Target, a STAS-like domain-containing protein from Pelistega: MLFRIIHPYLEQGEQVIVSFEGVDSLPSSFVNTALLPLLHHFSFKTIKESLFFENTNSQINTMIKDRFKSATEKQLIIPVVSEPKQPLA

Starting binder, a nanobody (VHH): QVQLQESGGGLVQAGGSLKLSCTASGLTSSSSVMGWFRQIARKKREFVASINNRGRTLNYLDSVKGRFIISRDDAKNTLYLQMNSLKPEDTAVYYCAAAGSSPWDNDEEEYDYWGQGTQVTVSS

Predicted complex (target, then binder):
Amino acid sequence: MLFRIIHPYLEQGEQVIVSFEGVDSLPSSFVNTALLPLLHHFSFKTIKESLFFENTNSQINTMIKDRFKSATEKQLIIPVVSEPKQPLA
Amino acid sequence: QVQLQESGGGLVQAGGSLKLSCTASGLTSSSSVMGWFRQIARKKREFVASINNRGRTLNYLDSVKGRFIISRDDAKNTLYLQMNSLKPEDTAVYYCAAAGSSPWDNDEEEYDYWGQGTQVTVSS
Repeated sequence: MLFRIIHPYLEQGEQVIVSFEGVDSLPSSFVNTALLPLLHHFSFKTIKESLFFENTNSQINTMIKDRFKSATEKQLIIPVVSEPKQPLA
Repeated sequence: QVQLQESGGGLVQAGGSLKLSCTASGLTSSSSVMGWFRQIARKKREFVASINNRGRTLNYLDSVKGRFIISRDDAKNTLYLQMNSLKPEDTAVYYCAAAGSSPWDNDEEEYDYWGQGTQVTVSS
């Protein structure tokens, strides 16, 4: 689970680069389950300073930006990420 | 205080190559990403490529992948763009840009500092 990989590094103030090499598109469910839970633990400013994405395309960029924008604008508690799988979009 | 200055532009035949340089001065210790944009006439500046402060290439515009190579030399505070297999549609003013935080999309609004641009003209 990508969230559990990223979390310790951001907690220590380290930079993390996530590669989408070989990935043509992301569903919203991936961003919601793998990335948005970071907002439960860190400010958006902290995430922006430390989390980088490489080998993206416009769809991937837009999906990530729109999901984070929606979550921060509504100030929603990220849906509880339990060990059971989340539905795919 | 922050100054970015591009150089290396010019006129080149289709199929040719150019290498652009961008020297940076006055940057504080934490410009996290640098990149190249280009602008054709009255259009919005188009993202070309980006590289982080550790020299890892982050992204390329799809139409330039495999032809353009972004790189940087930290000792010289210089950003490069090697442009190969140039096409007439690559004709534009090329801009160097820098951002203080990670730009998650390739939008010009994510970049805080800009150079004045260098003209690249590719003739058929």

The site combines a hydrophobic pocket, lined by target Phe44, Ile47, Leu51, Phe53, Ile64 and Phe68, with a strand surface carrying target Ile17, Phe52 and Glu54. The binder's CDR3 loop places Trp104 in the pocket and forms salt bridges to target Lys48 and Lys65, while CDR1 and CDR2 gather around target Phe52. Residues are numbered sequentially along each chain, not by an antibody scheme.

Nothing here was measured: every structure and outcome is a prediction. Each candidate mutates the current lead, which at first is the starting binder.

What happens with V33W in CDR1 and L58M in CDR2?

Prediction: The pair is computed to be unfavorable and is dropped. Binder Val33 and Leu58 both rest against target Phe52, and Leu58 shares a backbone hydrogen bond with target Asn55. Tryptophan may crowd this surface, but the candidate cannot be placed reliably, and neither mutation can be singled out.

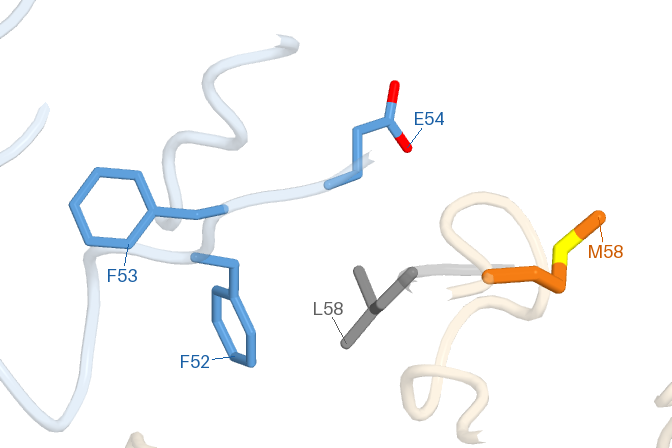
L58M, laid onto the earlier design's pose, with target Phe52, Phe53 and Glu54 (old side chain gray, new orange, target blue). The close-ups each come from a single predicted structure, whose polar contacts are dashed; the discussion ignores those that don't recur across predictions.

How do L58H and N59S affect CDR2?

Prediction: They are predicted to diminish binding, so the current lead stays. Binder Leu58 covers target Phe52, while binder Asn59 hydrogen-bonds to the side chain and backbone of target Thr56. The new geometry is uncertain. Histidine is more polar than leucine, and serine may be too short to keep those bonds.

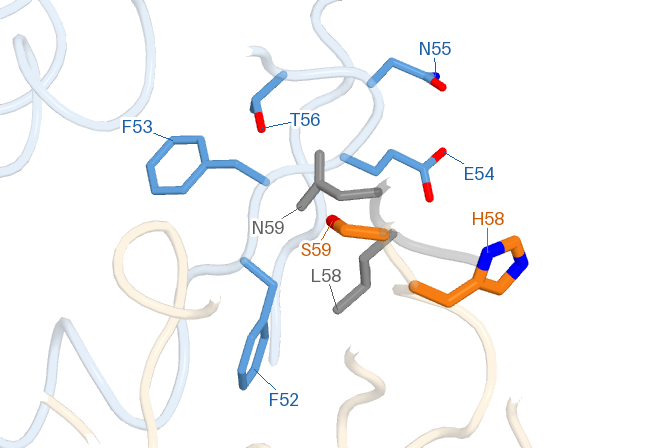
N59S and L58H with target Phe52, Phe53, Glu54, Asn55 and Thr56.

What if CDR3 takes S102N and W104I?

Prediction: This candidate is less likely to bind, by the model, and is set aside. Binder Ser102 hydrogen-bonds to target Lys48 and Leu51, and binder Trp104 fills the pocket while also bonding to the backbone of target Leu51. No dependable pose emerges, but a smaller, branched isoleucine plausibly fills the pocket less well than an aromatic ring.

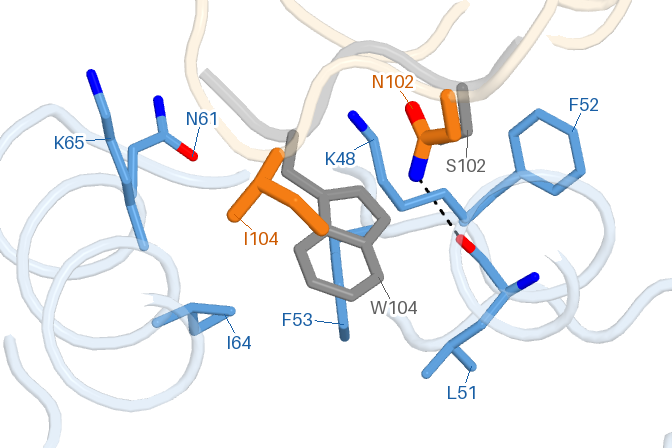
W104I and S102N with target Lys48, Leu51, Phe52, Phe53, Asn61, Ile64 and Lys65.

What comes of pairing S102R with D105E?

Prediction: The combination is computed to be unfavorable and is not kept. Binder Ser102 sits close to the target backbone, and binder Asp105 forms a salt bridge with target Lys65. Glutamate preserves that charge at greater length, while arginine brings bulk and positive charge near target Lys48. Either could disturb the loop, whose new placement is unresolved.

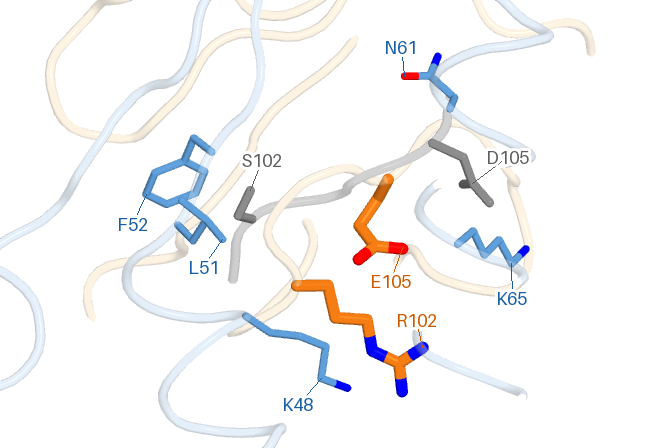
S102R and D105E with target Lys48, Leu51, Phe52, Asn61 and Lys65.

How does S101A fare together with S102N?

Prediction: Modelled binding is about the same, and the current lead stays. Binder Ser101 only grazes target Lys48, so alanine has little to lose. Although the pose is uncertain, the result suggests that asparagine can be tolerated at binder position 102, which casts suspicion on W104I in the earlier pair.

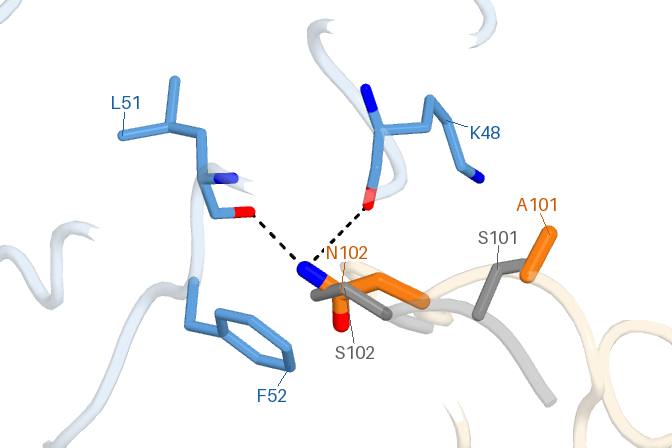
S102N and S101A with target Lys48, Leu51 and Phe52.

What does N106Y do on its own?

Prediction: It is predicted to diminish binding and is discarded. Binder Asn106, in CDR3, makes only glancing contact with target Asn61, and the tyrosine cannot be located with confidence. The contacts do not explain this loss.

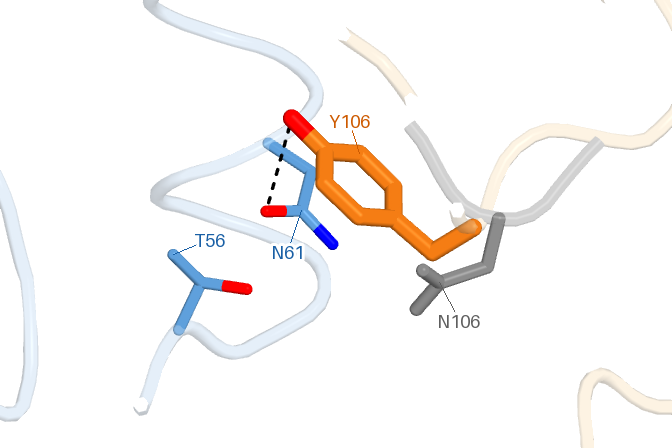
N106Y with target Thr56 and Asn61.

What about N52L and N59Q in CDR2?

Prediction: The pair is computed to be neutral and is not adopted. Binder Leu52 keeps the asparagine's contact with target Phe52 and also reaches target Ile17. Binder Gln59 retains the hydrogen bonds to target Thr56 and now lies against it too. Added contact evidently need not produce a predicted gain.

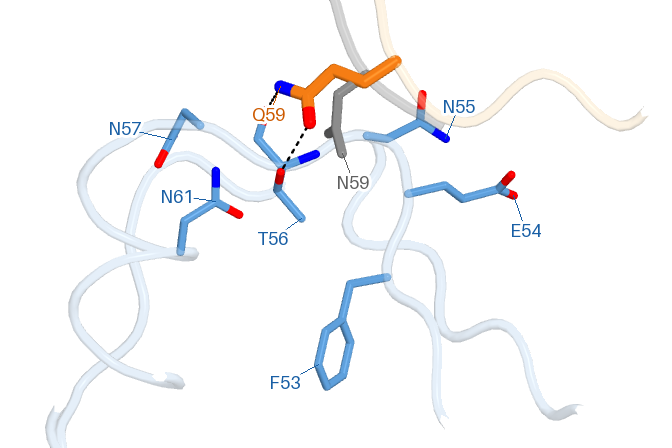
N59Q with target Phe53, Glu54, Asn55, Thr56, Asn57 and Asn61.

How does the binder respond to S32K and S101G?

Prediction: Binding is expected to be essentially unchanged, so neither is kept. Binder Ser32, in CDR1, touches target Phe52, and binder Ser101 brushes target Lys48. Both positions may be permissive, though the candidate has no trustworthy pose to show where the lysine goes.

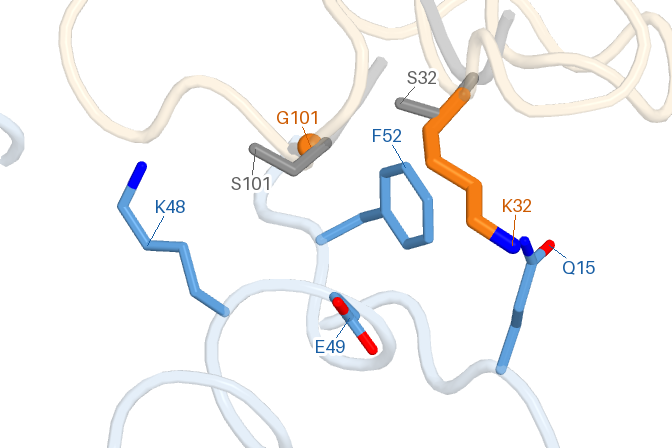
S32K and S101G with target Gln15, Lys48, Glu49 and Phe52.

What is the effect of D105L alone?

Prediction: By the model, the candidate is less likely to bind, and the current lead stands. Binder Asp105 lies against target Asn61 and Lys65, pairing with the lysine's charge. Leucine's placement is unclear, but a bulky nonpolar group probably suits these polar neighbors poorly, occupying space without offering them a partner.

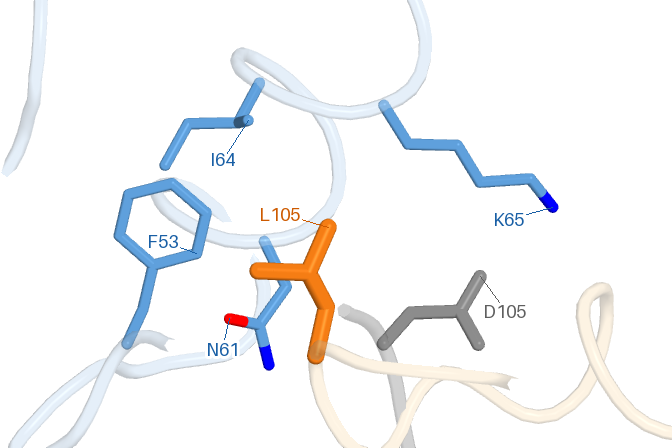
D105L with target Phe53, Asn61, Ile64 and Lys65.

What follows from N53F in CDR2 and S101W in CDR3?

Prediction: These mutations are computed to be unfavorable and are dropped. Binder Asn53 scarcely reaches target Gln15, and binder Ser101 is similarly marginal at target Lys48. Large aromatic groups may not fit at these edges, though no reliable pose supports that inference.

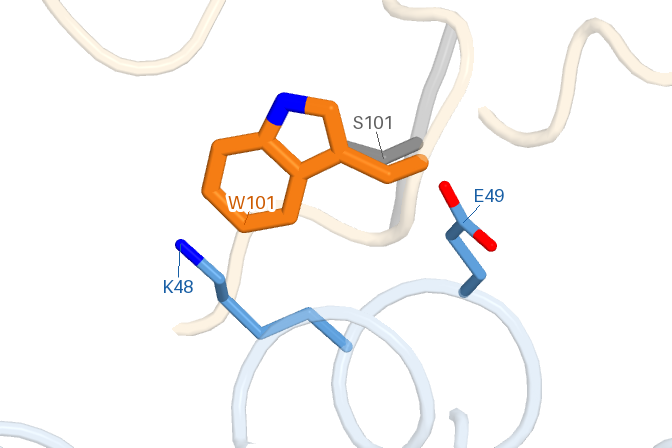
S101W with target Lys48 and Glu49.

What if N52L is combined with W104F?

Prediction: The pair is predicted to boost binding, and this candidate becomes the current lead. Binder Leu52 now touches target Gln15 and Ile17 as well as Phe52. Binder Phe104 keeps most pocket contacts, giving up target Ile47 and the hydrogen bond to target Leu51. Elsewhere, binder Asn59 gains a hydrogen bond to the backbone of target Phe53, and binder Ser102 settles against target Lys48.

The smaller ring may let the loops seat more closely, while leucine suits the nonpolar strand surface. N52L was neutral alongside N59Q, which hints at a role for W104F, but neither mutation is tested alone.

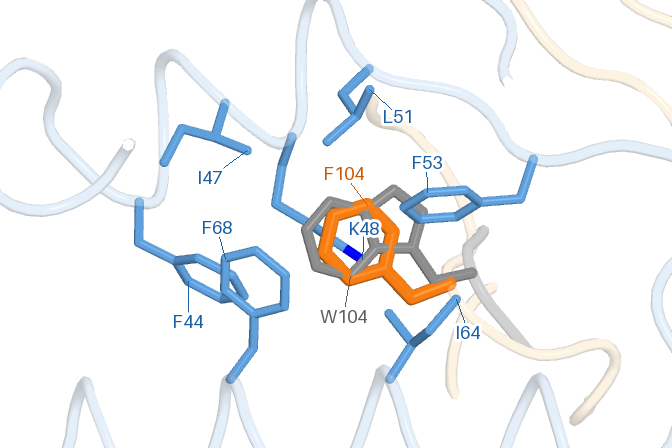
W104F with target Phe44, Ile47, Lys48, Leu51, Phe53, Ile64 and Phe68.

How does L52F compare?

Prediction: It is computed to make little difference, so leucine stays. The binder's new phenylalanine meets the same target residues, Gln15, Ile17 and Phe52, and binder Leu58 picks up contact with target Ile17. This patch seems to accept either hydrophobic side chain.

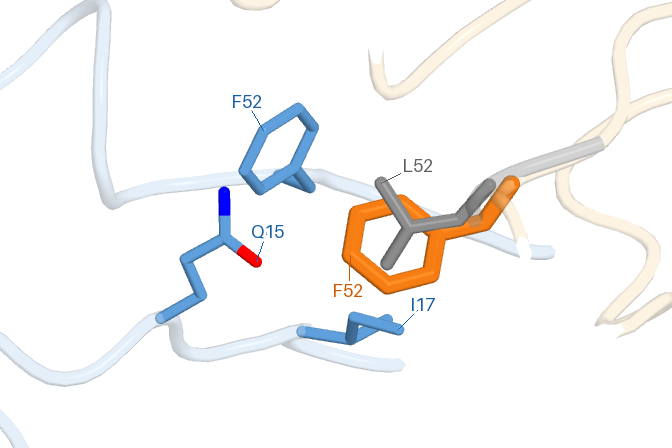
L52F with target Gln15, Ile17 and Phe52.

What does D105G do to CDR3?

Prediction: It is computed to be favorable and joins N52L and W104F in the current lead. Binder Gly105 gives up the salt bridge to target Lys65 and only skims target Asn61. However, binder Asp107 now pairs with that lysine, and binder Glu110 rests against it. Glycine's small size and backbone freedom may let the loop bring other acidic residues into place, which leucine presumably did not allow.

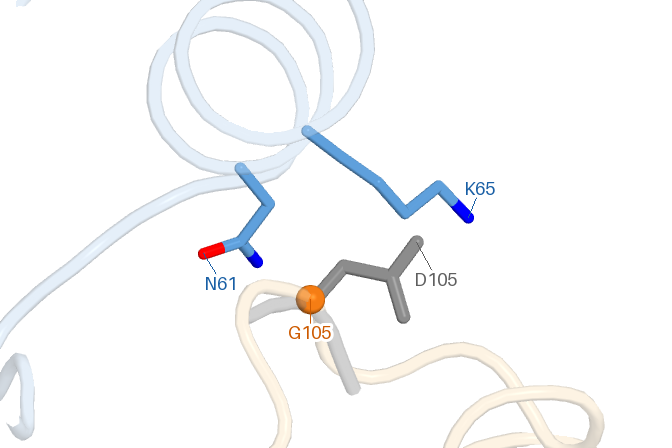
D105G with target Asn61 and Lys65.

What happens when G105H accompanies D107V?

Prediction: The candidate is far less likely to bind, by the model, and is rejected. Histidine puts bulk where binder Gly105 hardly meets target Asn61, and valine removes the charge that binder Asp107 offers target Lys65. Both could matter, but their effects are not separated and the pose is unresolved.

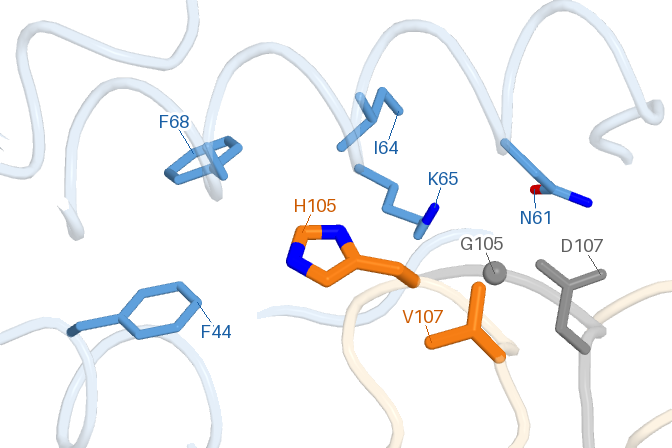
G105H and D107V with target Phe44, Asn61, Ile64, Lys65 and Phe68.

What is the result of E110D in CDR3?

Prediction: The mutation is predicted to diminish binding, so glutamate stays. Binder Glu110 forms salt bridges with both target Lys48 and Lys65, whereas Asp110 keeps only the one to Lys65. Binder Phe104 also loses contact with target Leu51. With the charge unchanged, the likely cause is reach, as aspartate is one methylene shorter.

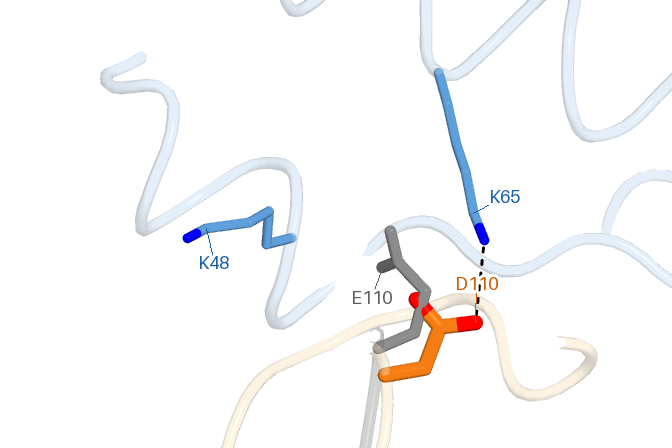
E110D with target Lys48 and Lys65.

How does G105P fare?

Prediction: Proline is computed to be unfavorable, and glycine remains. Binder Pro105 presses against target Asn61 and Lys65, and binder Leu58 gains contact with target Phe52. Meanwhile, binder Leu52, Leu58 and Ser101 lose their packing against target Ile17, Glu54 and Lys48, respectively. A rigid residue here may shift the wider interface at a cost that outweighs the local contact.

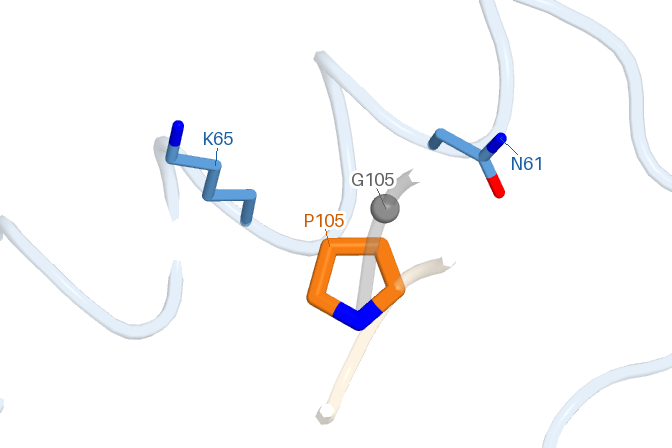
G105P with target Asn61 and Lys65.

What do S102Q and N106H do together?

Prediction: They are predicted to diminish binding sharply and are discarded. Binder Ser102 nestles against target Lys48 and Phe52 and hydrogen-bonds to the backbone of target Lys48 and Leu51. Binder Asn106 lightly touches target Thr56 and Asn61. Glutamine may be too long for serine's niche, but the complex is uncertain, and histidine could contribute, given the earlier result for N106Y.

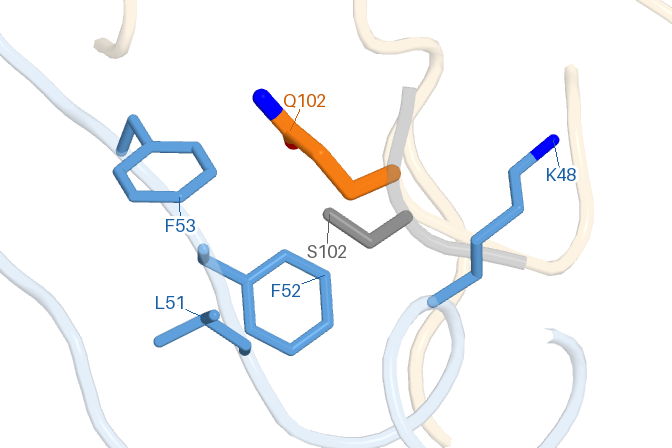
S102Q with target Lys48, Leu51, Phe52 and Phe53.

What about P103V with D107S?

Prediction: The pair is computed to be strongly unfavorable, leaving the current lead in place. Binder Pro103 has minimal contact with target Lys48 but may shape CDR3, and serine cannot replace the salt bridge from binder Asp107 to target Lys65. No convincing pose is found. Both candidates that replace Asp107 fall steeply, which suggests that it matters, though each carries a second mutation.

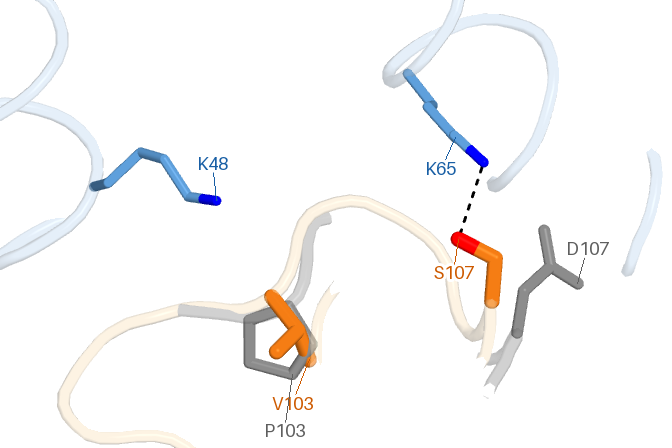
D107S and P103V with target Lys48 and Lys65.

What comes of T57G in CDR2 and G100L in CDR3?

Prediction: This candidate is far more likely to bind, by the model, and becomes the current lead. Binder Thr57 only grazed target Glu54, whereas the backbone of Gly57 hydrogen-bonds to it. The backbone of binder Ser30 gains a hydrogen bond to target Gln15, and binder Asp107 lies closer against target Lys65. In exchange, target Glu54 loses its salt bridge with binder Arg56 and its contact with binder Leu58, and binder Glu110 no longer rests on target Lys65.

Glycine may help CDR2 turn its backbone toward the target strand. Binder position 100 has no steady target contact before or after, so any effect of leucine is probably indirect, perhaps through loop shape. Neither mutation can take sole credit, and the contacts do not fully explain the size of the gain.

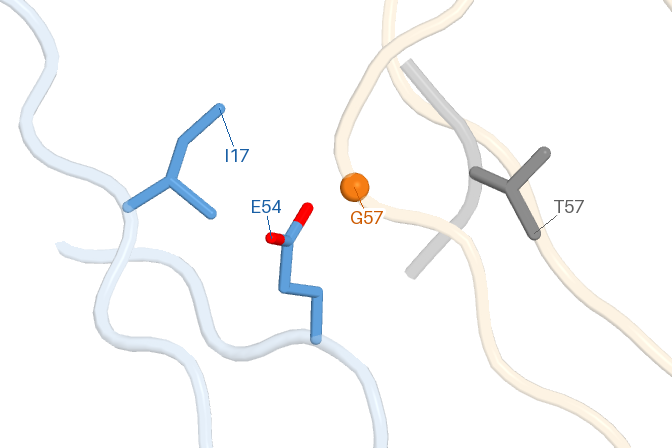
T57G, with the old binder laid onto the new pose, beside target Ile17 and Glu54.

The best design overall carries N52L, T57G, G100L, W104F and D105G. It is predicted to bind far better than the starting binder, with moderate confidence in the modelled interface.

Final binder: QVQLQESGGGLVQAGGSLKLSCTASGLTSSSSVMGWFRQIARKKREFVASILNRGRGLNYLDSVKGRFIISRDDAKNTLYLQMNSLKPEDTAVYYCAAALSSPFGNDEEEYDYWGQGTQVTVSS

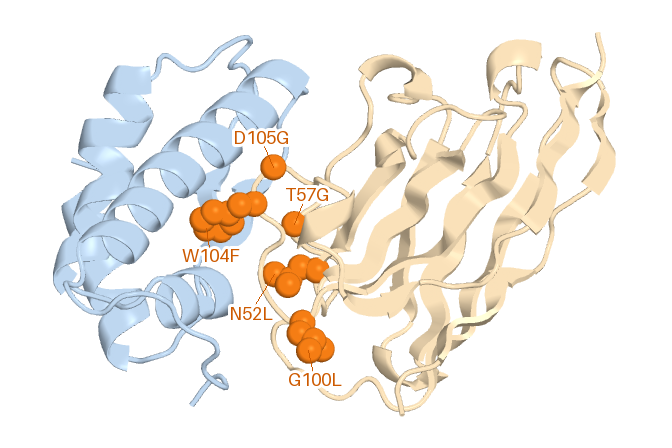
The whole final complex, with the target pale blue, the binder pale orange and the side chains that differ from the start as orange spheres.

For this target, the predictions favor an aromatic anchor at binder position 104, with phenylalanine filling the hydrophobic pocket in the best design. Beside it they favor a compact polar residue at 102, where serine bonds to the target backbone, and glycine at 105. Target Lys65 and Lys48 call for acidic partners, supplied by binder Asp107 and Glu110, with glutamate preferred over the shorter aspartate at 110.

Along the strand surface, the favored arrangement puts leucine or phenylalanine at binder position 52, over target Ile17 and Phe52. Binder Gly57, Leu58 and Asn59 provide hydrogen bonds along target Phe53 to Thr56, many involving backbone atoms. Binder Gly57 and Leu100 are best kept together, since their benefit is computed only as a pair.

The predictions argue against leucine or proline at binder position 105 and tyrosine at 106. Less directly, because the evidence comes from paired mutations, they discourage isoleucine at 104, long side chains at 102, large aromatics at 33, 53 or 101, histidine at 58 with serine at 59, and replacing binder Pro103 or Asp107.